Side-chain changes in a minibinder against an ArsR-type helix-turn-helix protein

The site on this target, an HTH arsR-type domain-containing protein from Micromonosporaceae, is largely nonpolar. Leucine, alanine and proline residues and a tryptophan form a surface with only scattered polar and charged groups. A binder has to cover it closely while leaving its own polar groups with a partner or with access to water.

Target sequence: MAGQTFLEADSVAAAALLGAIASPVRWRLLAFLADGATRCVCELQPVAAVPTGLLSYHLRVLREAGLVRATRRGTRVYYTIVADLPEQLHRALPAPGYACADPSVDEAVTR

Starting binder, 63 residues: SDIFEDFKKKMKEKAKDDPALSRAFSDLADVMKEVYEEDGEDENINKLIRLVMEEAERYVDQS

Modelled complex:
């Protein structure tokens, strides 16, 4: 049970992250936010070039994936990139030697 | 062949035992190709493509 859940979570997390960036609209939004600046939705609208409701959907996908943060200031909502995307990919993609079957891990547990 | 098809092949082979991850890489490769063809002169678009491909290639190289 525990081992299966751990392995599934790694694969699911990686696929979810890749899916969050696998959209031309979301790619454009991320590229526009990549400099780390905080942008209002009004600045994002022309970059996305889609109807407002669809823009809201795309921003929600990015926020739920942990790639952007939303902050409300008065009547406006602002977005900024949250994390270095290469770092997030590094953490989400399965890596060799992280499985519990690593003999080195067993020795560490002994002491 | 183009760099995105080569990328797709490498990622699908590495992830062959994980259908969800394999599909995610395939879709990502297709999107990066589309964005490159439509917006390929945009420096920020290309930088993001390079960053993503470089990190994904590290995943393949750690077999």
């Amino acid at each position: 049970m525990a081992g299966q859940t751990f392995l599934e979570a790694d694969s699911v997390a990686a696929a979810a992250l890749l899916g969050a960036i696998a959209s031309p609209v979301r790619w454009r939004l991320l590229a526009f936010l990549a400099d780390g600046a905080t942008r209002c939705v009004c600045e994002l609208q022309p970059v996305a070039a889609v109807p407002t409701g669809l823009l809201s959907y795309h921003l929600r996908v990015l926020r739920e994936a942990g790639l952007v943060r939303a902050t409300r200031r008065g009547t406006r909502v602002y977005y900024t990139i949250v994390a270095d995307l290469p770092e997030q990919l590094h953490r989400a993609l399965p890596a060799p030697g992280y499985a519990c079957a690593d003999p080195s891990v067993d020795e560490a547990v002994t002491r | 062949s183009d760099i995105f098809e080569d990328f797709k092949k490498k990622m699908k082979e590495k992830a062959k035992d994980d259908p969800a991850l394999s599909r995610a890489f395939s879709d990502l490769a297709d999107v990066m190709k589309e964005v490159y063809e439509e917006d390929g002169e945009d420096e920020n678009i290309n930088k993001l493509i390079r960053l993503v491909m470089e990190e994904a290639e590290r995943y393949v190289d750690q077999s």

All structures and outcomes described here are computer predictions, and no binding has been measured. The starting binder meets the target mainly through its second and third helices. Each variant is made from the best design so far and compared with it.

(1) The verdict on aspartate 27 to asparagine, in helix 2, is essentially unchanged predicted binding. Both side chains only graze the target's Ala22, so removing the negative charge disturbs no evident interaction. The starting design is kept.

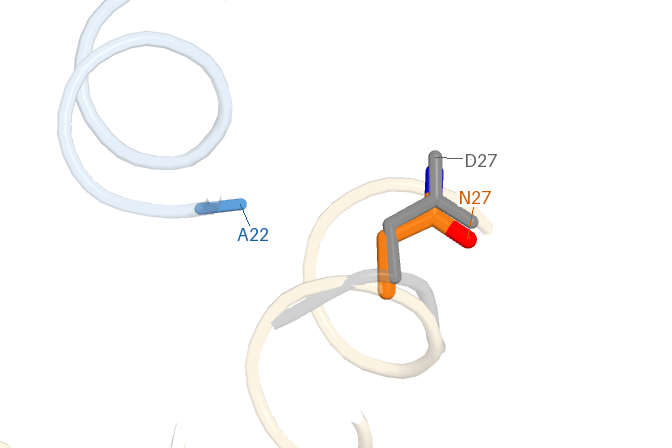
Aspartate 27 to asparagine beside the target's Ala22, with the old side chain gray, the new one orange and target residues blue. Dashes in these pictures mark polar contacts in a single prediction; the discussion ignores those that don't recur across predictions.

(2) Swapping in two changes, leucine 28 to lysine in helix 2 and tyrosine 59 to lysine in helix 3, is predicted to leave a far weaker binder. Leu28 originally lies against the target's Ile21, Ala22 and Trp27, and Tyr59 against its Leu93 and Pro94. The variant cannot be placed reliably, so its contacts are unknown. Bringing charges to nonpolar patches is a plausible cause, but the two effects cannot be separated. Neither change is kept.

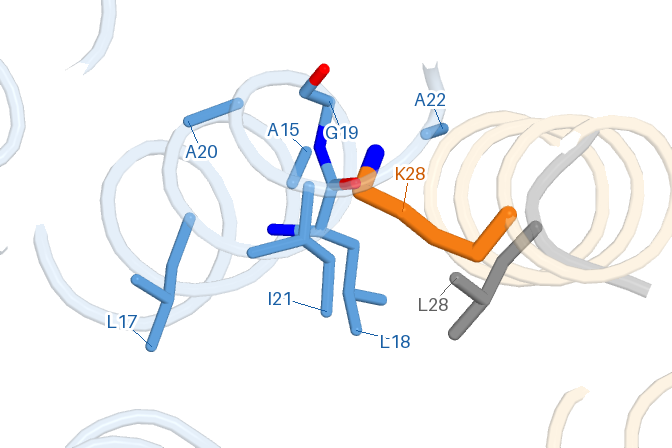
Leucine 28 to lysine, with the variant laid onto the earlier pose, near target residues including Leu18, Ile21 and Ala22.

(3) In the methionine 32 to tryptophan variant, the binder's modelled hold on the target is much weaker. Met32, in helix 2, rests against the target's Trp27, whereas the new ring finds no lasting contact. The binder shifts: its Val31 reaches the target's Trp27, but its Leu21, Phe25 and Ile45 lose the target's Pro94, Leu93 and Arg28, respectively. The rigid indole probably does not fit where the flexible methionine does. Met32 stays.

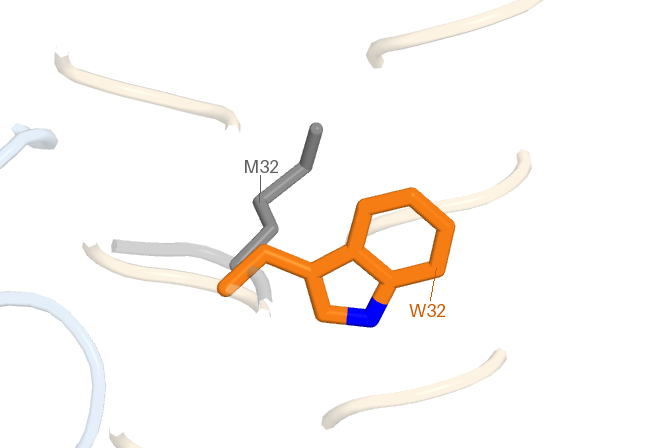
Methionine 32 to tryptophan, with the old binder laid onto the new pose and no target residue close enough to draw.

(4) Here glutamine 62 to lysine, at the end of helix 3, is examined. Predicted binding is about the same. Gln62 lies against the target's Pro96, while lysine only brushes Pro96 and His90. That contact appears to matter little in this design, and the change is not carried forward.

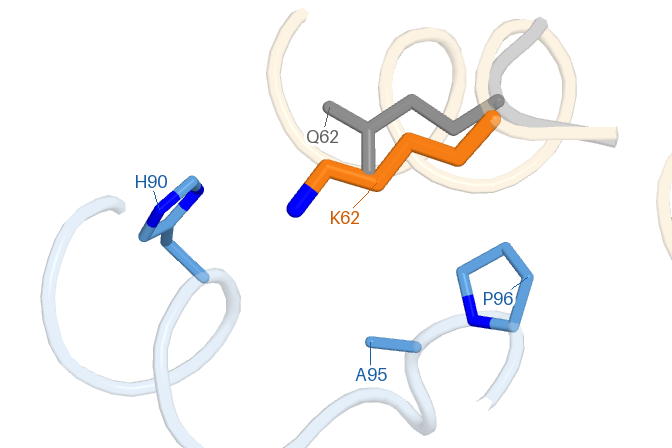
Glutamine 62 to lysine near the target's His90, Ala95 and Pro96.

(5) The verdict on valine 31 to threonine in helix 2, together with asparagine 44 to lysine in helix 3, is improved predicted binding. Threonine resembles valine in shape and keeps its contacts with the target's Ala22, Ser23 and Pro24, while adding a hydrogen bond to the Ala22 backbone. Lys44 touches the target's Ala31, as asparagine does. The hydrogen bond is an attractive explanation, but this pair does not show which change is responsible. Both are carried forward in the new best design so far.

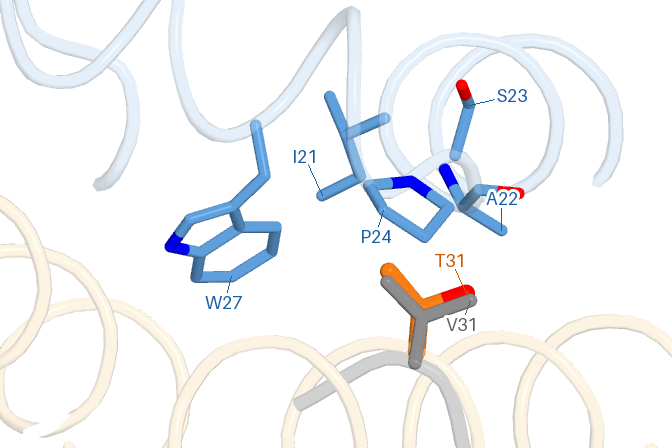
Valine 31 to threonine beside the target's Ile21, Ala22, Ser23, Pro24 and Trp27.

(6) Swapping in aspartate 39 to tyrosine in helix 2 and leucine 48 to tryptophan in helix 3 is expected to leave a much weaker binder. Tyr39 touches the target's Arg28 but cannot keep the aspartate's salt bridge. Trp48 retains the target's Trp27 and trades Leu30 and Ala31 for Ala34, Ile81 and Leu85. The binder's Glu38 also loses its salt bridge to Arg28, and its Ile45 loses the target's Trp27 and Arg28. The added bulk may push this region apart, and both changes are dropped.

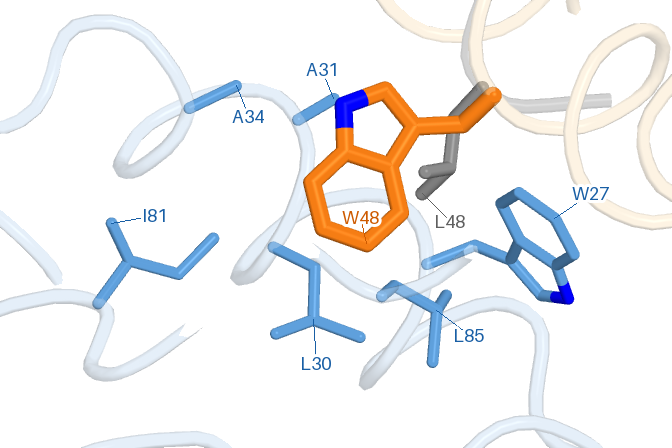
Leucine 48 to tryptophan among the target's Trp27, Leu30, Ala31, Ala34, Ile81 and Leu85.

(7) In the aspartate 18 to methionine variant, the binder's predicted hold is essentially unchanged. This residue sits in the loop before helix 2, where aspartate forms a hydrogen bond with the target's Ser11. Methionine instead lies against Ser11 and Pro94, and the added surface contact may offset the lost bond. Asp18 is retained.

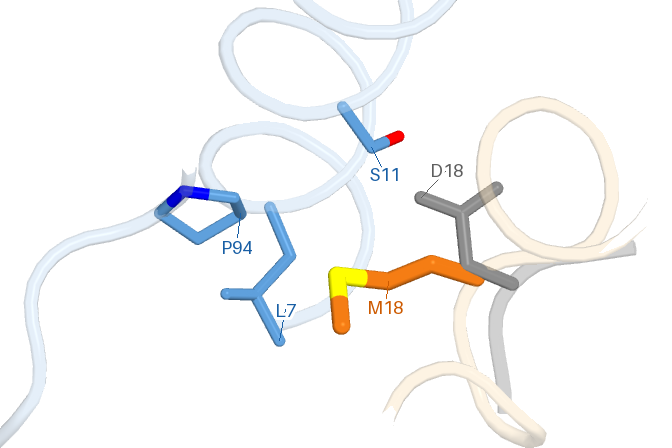
Aspartate 18 to methionine near the target's Leu7, Ser11 and Pro94.

(8) Here valine 52 to glycine and tyrosine 59 to lysine, both in helix 3, are examined. Computed binding is greatly diminished. Gly52 loses the valine's contacts with the target's Trp27, Leu85 and Leu89. Lys59 leaves the target's Leu93 and Pro94 and only skims Ala14 and Leu17. The binder moves, and its Ile45 parts from the target's Trp27. Glycine may both leave a cavity and loosen the helix. Lys59 is shared with variant 2, but neither variant isolates it. Both changes are discarded.

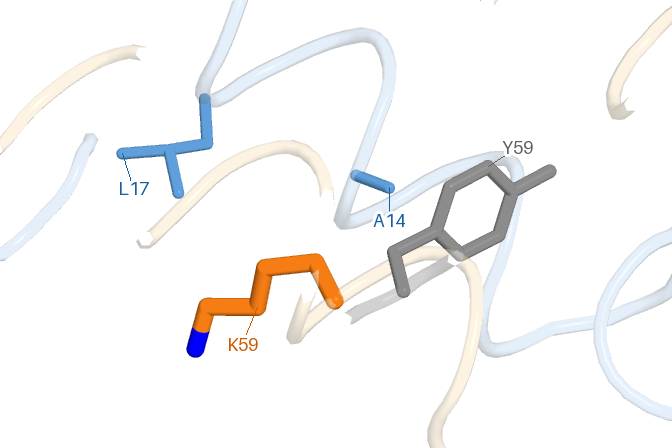
Tyrosine 59 to lysine near the target's Ala14 and Leu17, with the old binder laid onto the new pose.

(9) The verdict on leucine 21 to methionine with aspartate 39 to serine, both in helix 2, is little change in predicted binding. Met21 keeps the target's Ala14, gives up Pro94 and gains Ser11, Ala15 and Leu18. Ser39 loses the salt bridge to the target's Arg28 and has no persistent contact. Either that bridge is dispensable, perhaps because the binder's Glu38 still pairs with Arg28, or methionine compensates for it. Neither change is adopted.

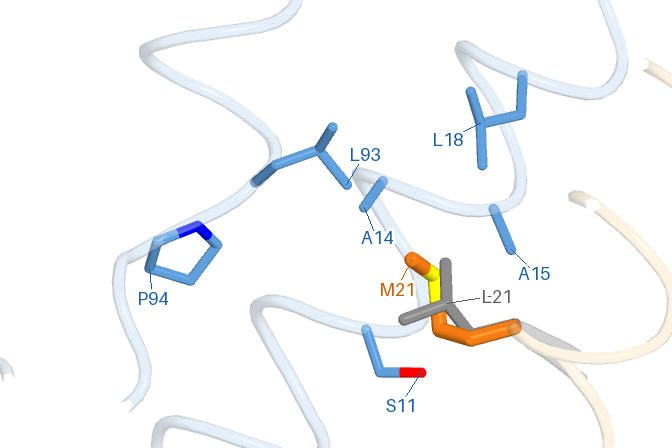
Leucine 21 to methionine among the target's Ser11, Ala14, Ala15, Leu18, Leu93 and Pro94.

(10) Swapping in leucine 48 to alanine, in helix 3, is predicted to leave a far weaker binder. Alanine still touches the target's Trp27 but no longer reaches Leu30 or Ala31, and the binder's Ile45 also loses Trp27. Since this is the only change, the leucine itself matters, probably by filling space that a methyl group leaves empty. Leu48 stays.

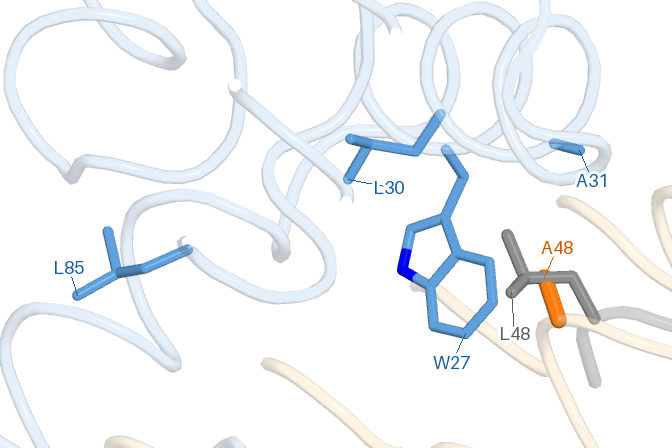
Leucine 48 to alanine near the target's Trp27, Leu30, Ala31 and Leu85.

(11) In the variant combining leucine 21 to serine in helix 2 with valine 52 to leucine in helix 3, the modelled hold is much weaker. Leu21 lies against the target's Ala14 and Pro94, whereas serine only grazes Ser11, Ala14 and Leu18. Leu52 keeps the valine's partners, the target's Trp27, Leu85 and Leu89, and the binder's Tyr59 gains a hydrogen bond to the target's Pro94 backbone. Lost nonpolar cover at position 21 is the more visible cause, although crowding at 52 is not excluded. Neither change is kept.

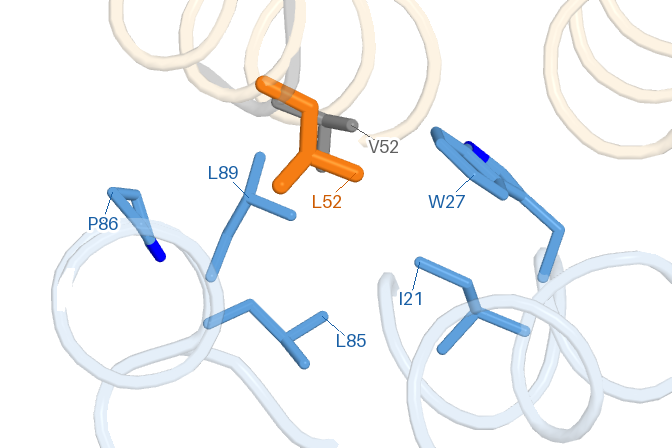
Valine 52 to leucine among the target's Ile21, Trp27, Leu85, Pro86 and Leu89.

(12) Here aspartate 27 to glutamate, in helix 2, is examined. Predicted binding is largely unaffected. The longer acid still makes only glancing contact with the target's Ala22. Taken with variant 1, this suggests a peripheral position that tolerates modest differences in length or charge. Asp27 remains.

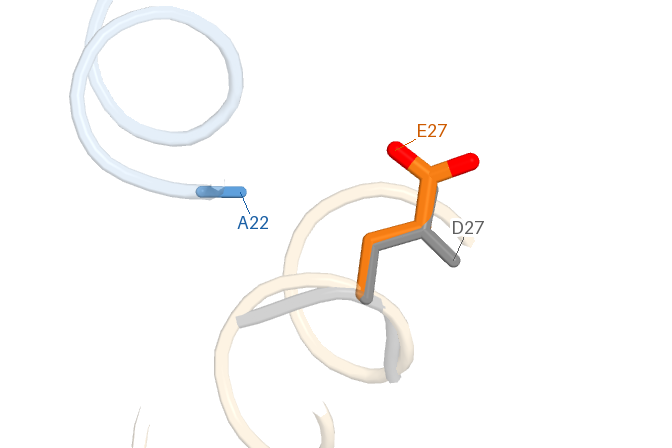
Aspartate 27 to glutamate beside the target's Ala22.

(13) The verdict on glutamate 38 to threonine in helix 2, with leucine 48 to phenylalanine in helix 3, is reduced predicted binding. Thr38 loses the salt bridge to the target's Arg28. Phe48 keeps the target's Trp27, Leu30 and Ala31 and adds Leu85, while the binder's Val52 loses the target's Leu89. The missing charge pair, a poor fit of the ring, or both could be responsible. The pair is not carried forward.

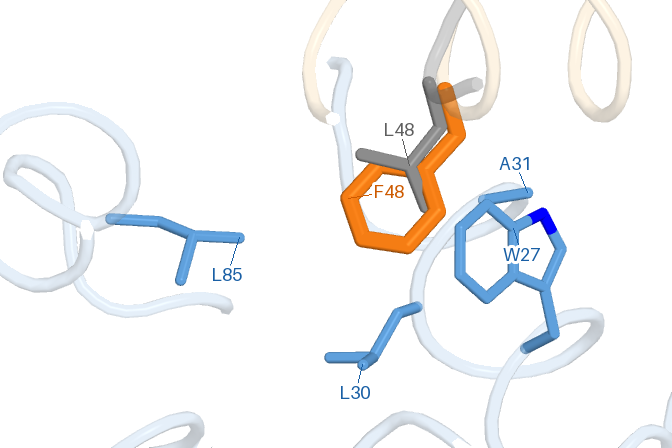
Leucine 48 to phenylalanine among the target's Trp27, Leu30, Ala31 and Leu85.

(14) Swapping in alanine 24 to isoleucine and aspartate 27 to alanine, both in helix 2, is expected to leave a weaker binder. Ile24 still meets the target's Ala15 and Leu18, and Ala27 still grazes its Ala22. However, the binder's Asp18, Leu21 and Phe25 lose the target's Ser11, Ala14 and Leu18, respectively. Further along, its Leu28 gains the target's Ala22, and its Thr31 gains Trp27 and a hydrogen bond to the Ser23 backbone. Given the tolerance at position 27, the likelier cause is isoleucine wedging the start of the helix away. Both changes are dropped.

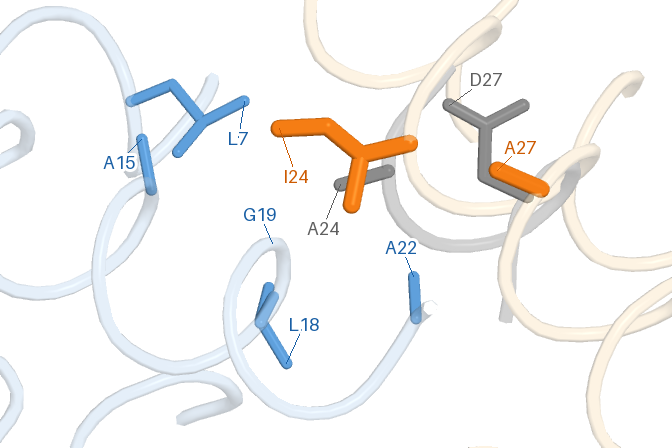
Alanine 24 to isoleucine and aspartate 27 to alanine near the target's Leu7, Ala15, Leu18, Gly19 and Ala22.

(15) In the threonine 31 to glycine variant, the binder's predicted hold is weaker. This helix 2 position loses its hydrogen bond to the target's Ala22 backbone and its close fit against Ala22, Ser23 and Pro24, leaving only light contact with Ala22 and Pro24. The side chain evidently contributes, but glycine removes hydroxyl, bulk and helix stability together, so the hydrogen bond's share is unknown. Thr31 stays.

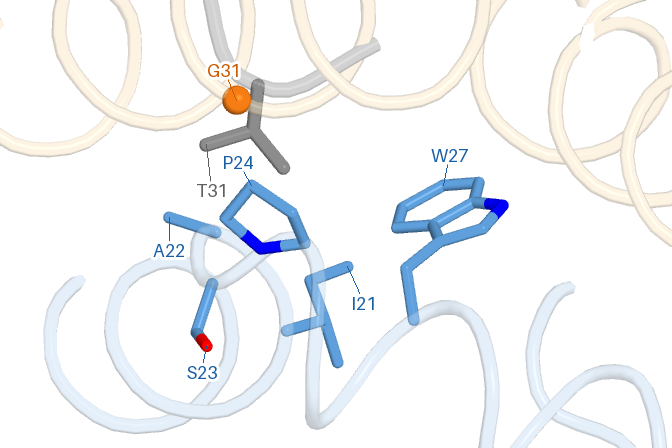
Threonine 31 to glycine beside the target's Ile21, Ala22, Ser23, Pro24 and Trp27.

(16) Here aspartate 18 to glutamine in the loop and leucine 48 to alanine in helix 3 are examined. Computed binding is diminished. Gln18 touches the target's Ser11 without the hydrogen bond, and Ala48 again keeps the target's Trp27 while losing Leu30 and Ala31. Variant 10 points to alanine as the main cause. The loss is smaller here, and the contacts do not clearly explain why. Neither change is kept.

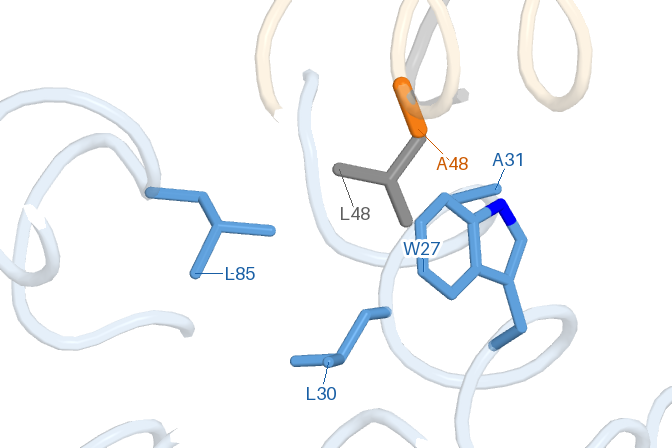
Leucine 48 to alanine, in the variant with glutamine 18, near the target's Trp27, Leu30, Ala31 and Leu85.

(17) The verdict on glutamate 55 to valine, in helix 3, is improved predicted binding. Glutamate lies against the target's Pro86, Leu89 and His90 and forms a hydrogen bond with His90. Valine gives up that bond and Pro86, keeps Leu89 and His90, and reaches Leu93. A nonpolar group probably suits these leucines better than a carboxylate partly shielded from water. Elsewhere, the binder's Lys44 gains a salt bridge to the target's Asp35, Leu51 gains its Leu89 and Tyr59 its Ala9. The binder's Leu48 loses the target's Leu30 and Ala31, and Val52 loses its Leu89. The change is carried forward.

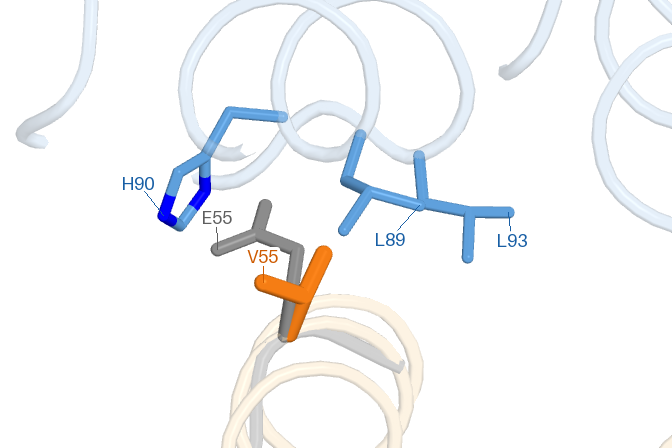
Glutamate 55 to valine near the target's Leu89, His90 and Leu93, with the old binder laid onto the new pose.

Variant 17 is the best design overall, combining valine 31 to threonine, asparagine 44 to lysine and glutamate 55 to valine. Its interface is modelled with confidence, and its predicted binding is far better than that of the starting design.

Final binder: SDIFEDFKKKMKEKAKDDPALSRAFSDLADTMKEVYEEDGEDEKINKLIRLVMEVAERYVDQS

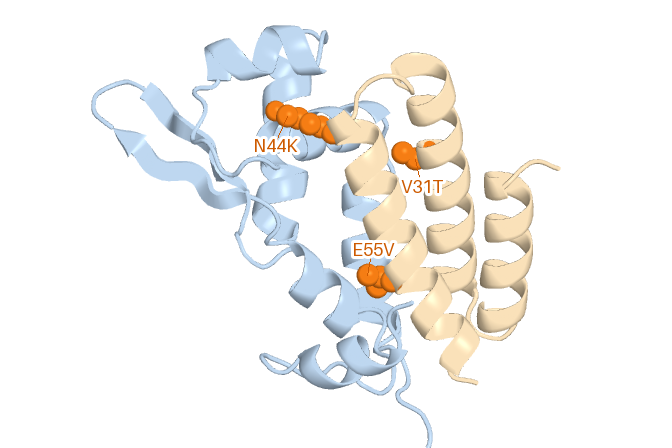
The final complex, with the target pale blue, the binder pale orange and side chains that differ from the start as orange spheres.

The predictions favor a closely fitted, nonpolar core around the target's Trp27, supplied by the binder's Leu28, Met32, Val35, Ile45, Leu48, Ile49 and Val52. Size appears to matter: alanine at 48 and tryptophan at 32 are each strongly disfavored alone, and aromatic rings at 48 bring no benefit in the pairs tried. Valine is preferred to glutamate at 55, facing the target's Leu89, His90 and Leu93. Paired changes suggest, less firmly, keeping leucine or methionine at 21, a small residue at 24 and tyrosine at 59, and avoiding lysine at 28 or 59 and glycine at 52.

Polar groups are favored where they have partners. The binder's Thr31 hydrogen-bonds to the backbone of the target's Ala22 and Ser23, and glycine there is disfavored. Its Glu38 and Asp39 pair with the target's Arg28, although Asp39 may be expendable. Its Lys44 pairs with the target's Asp35, despite lying near the like charge of Arg39. Binder positions 18, 27 and 62 tolerate the single changes tried, with no predicted gain.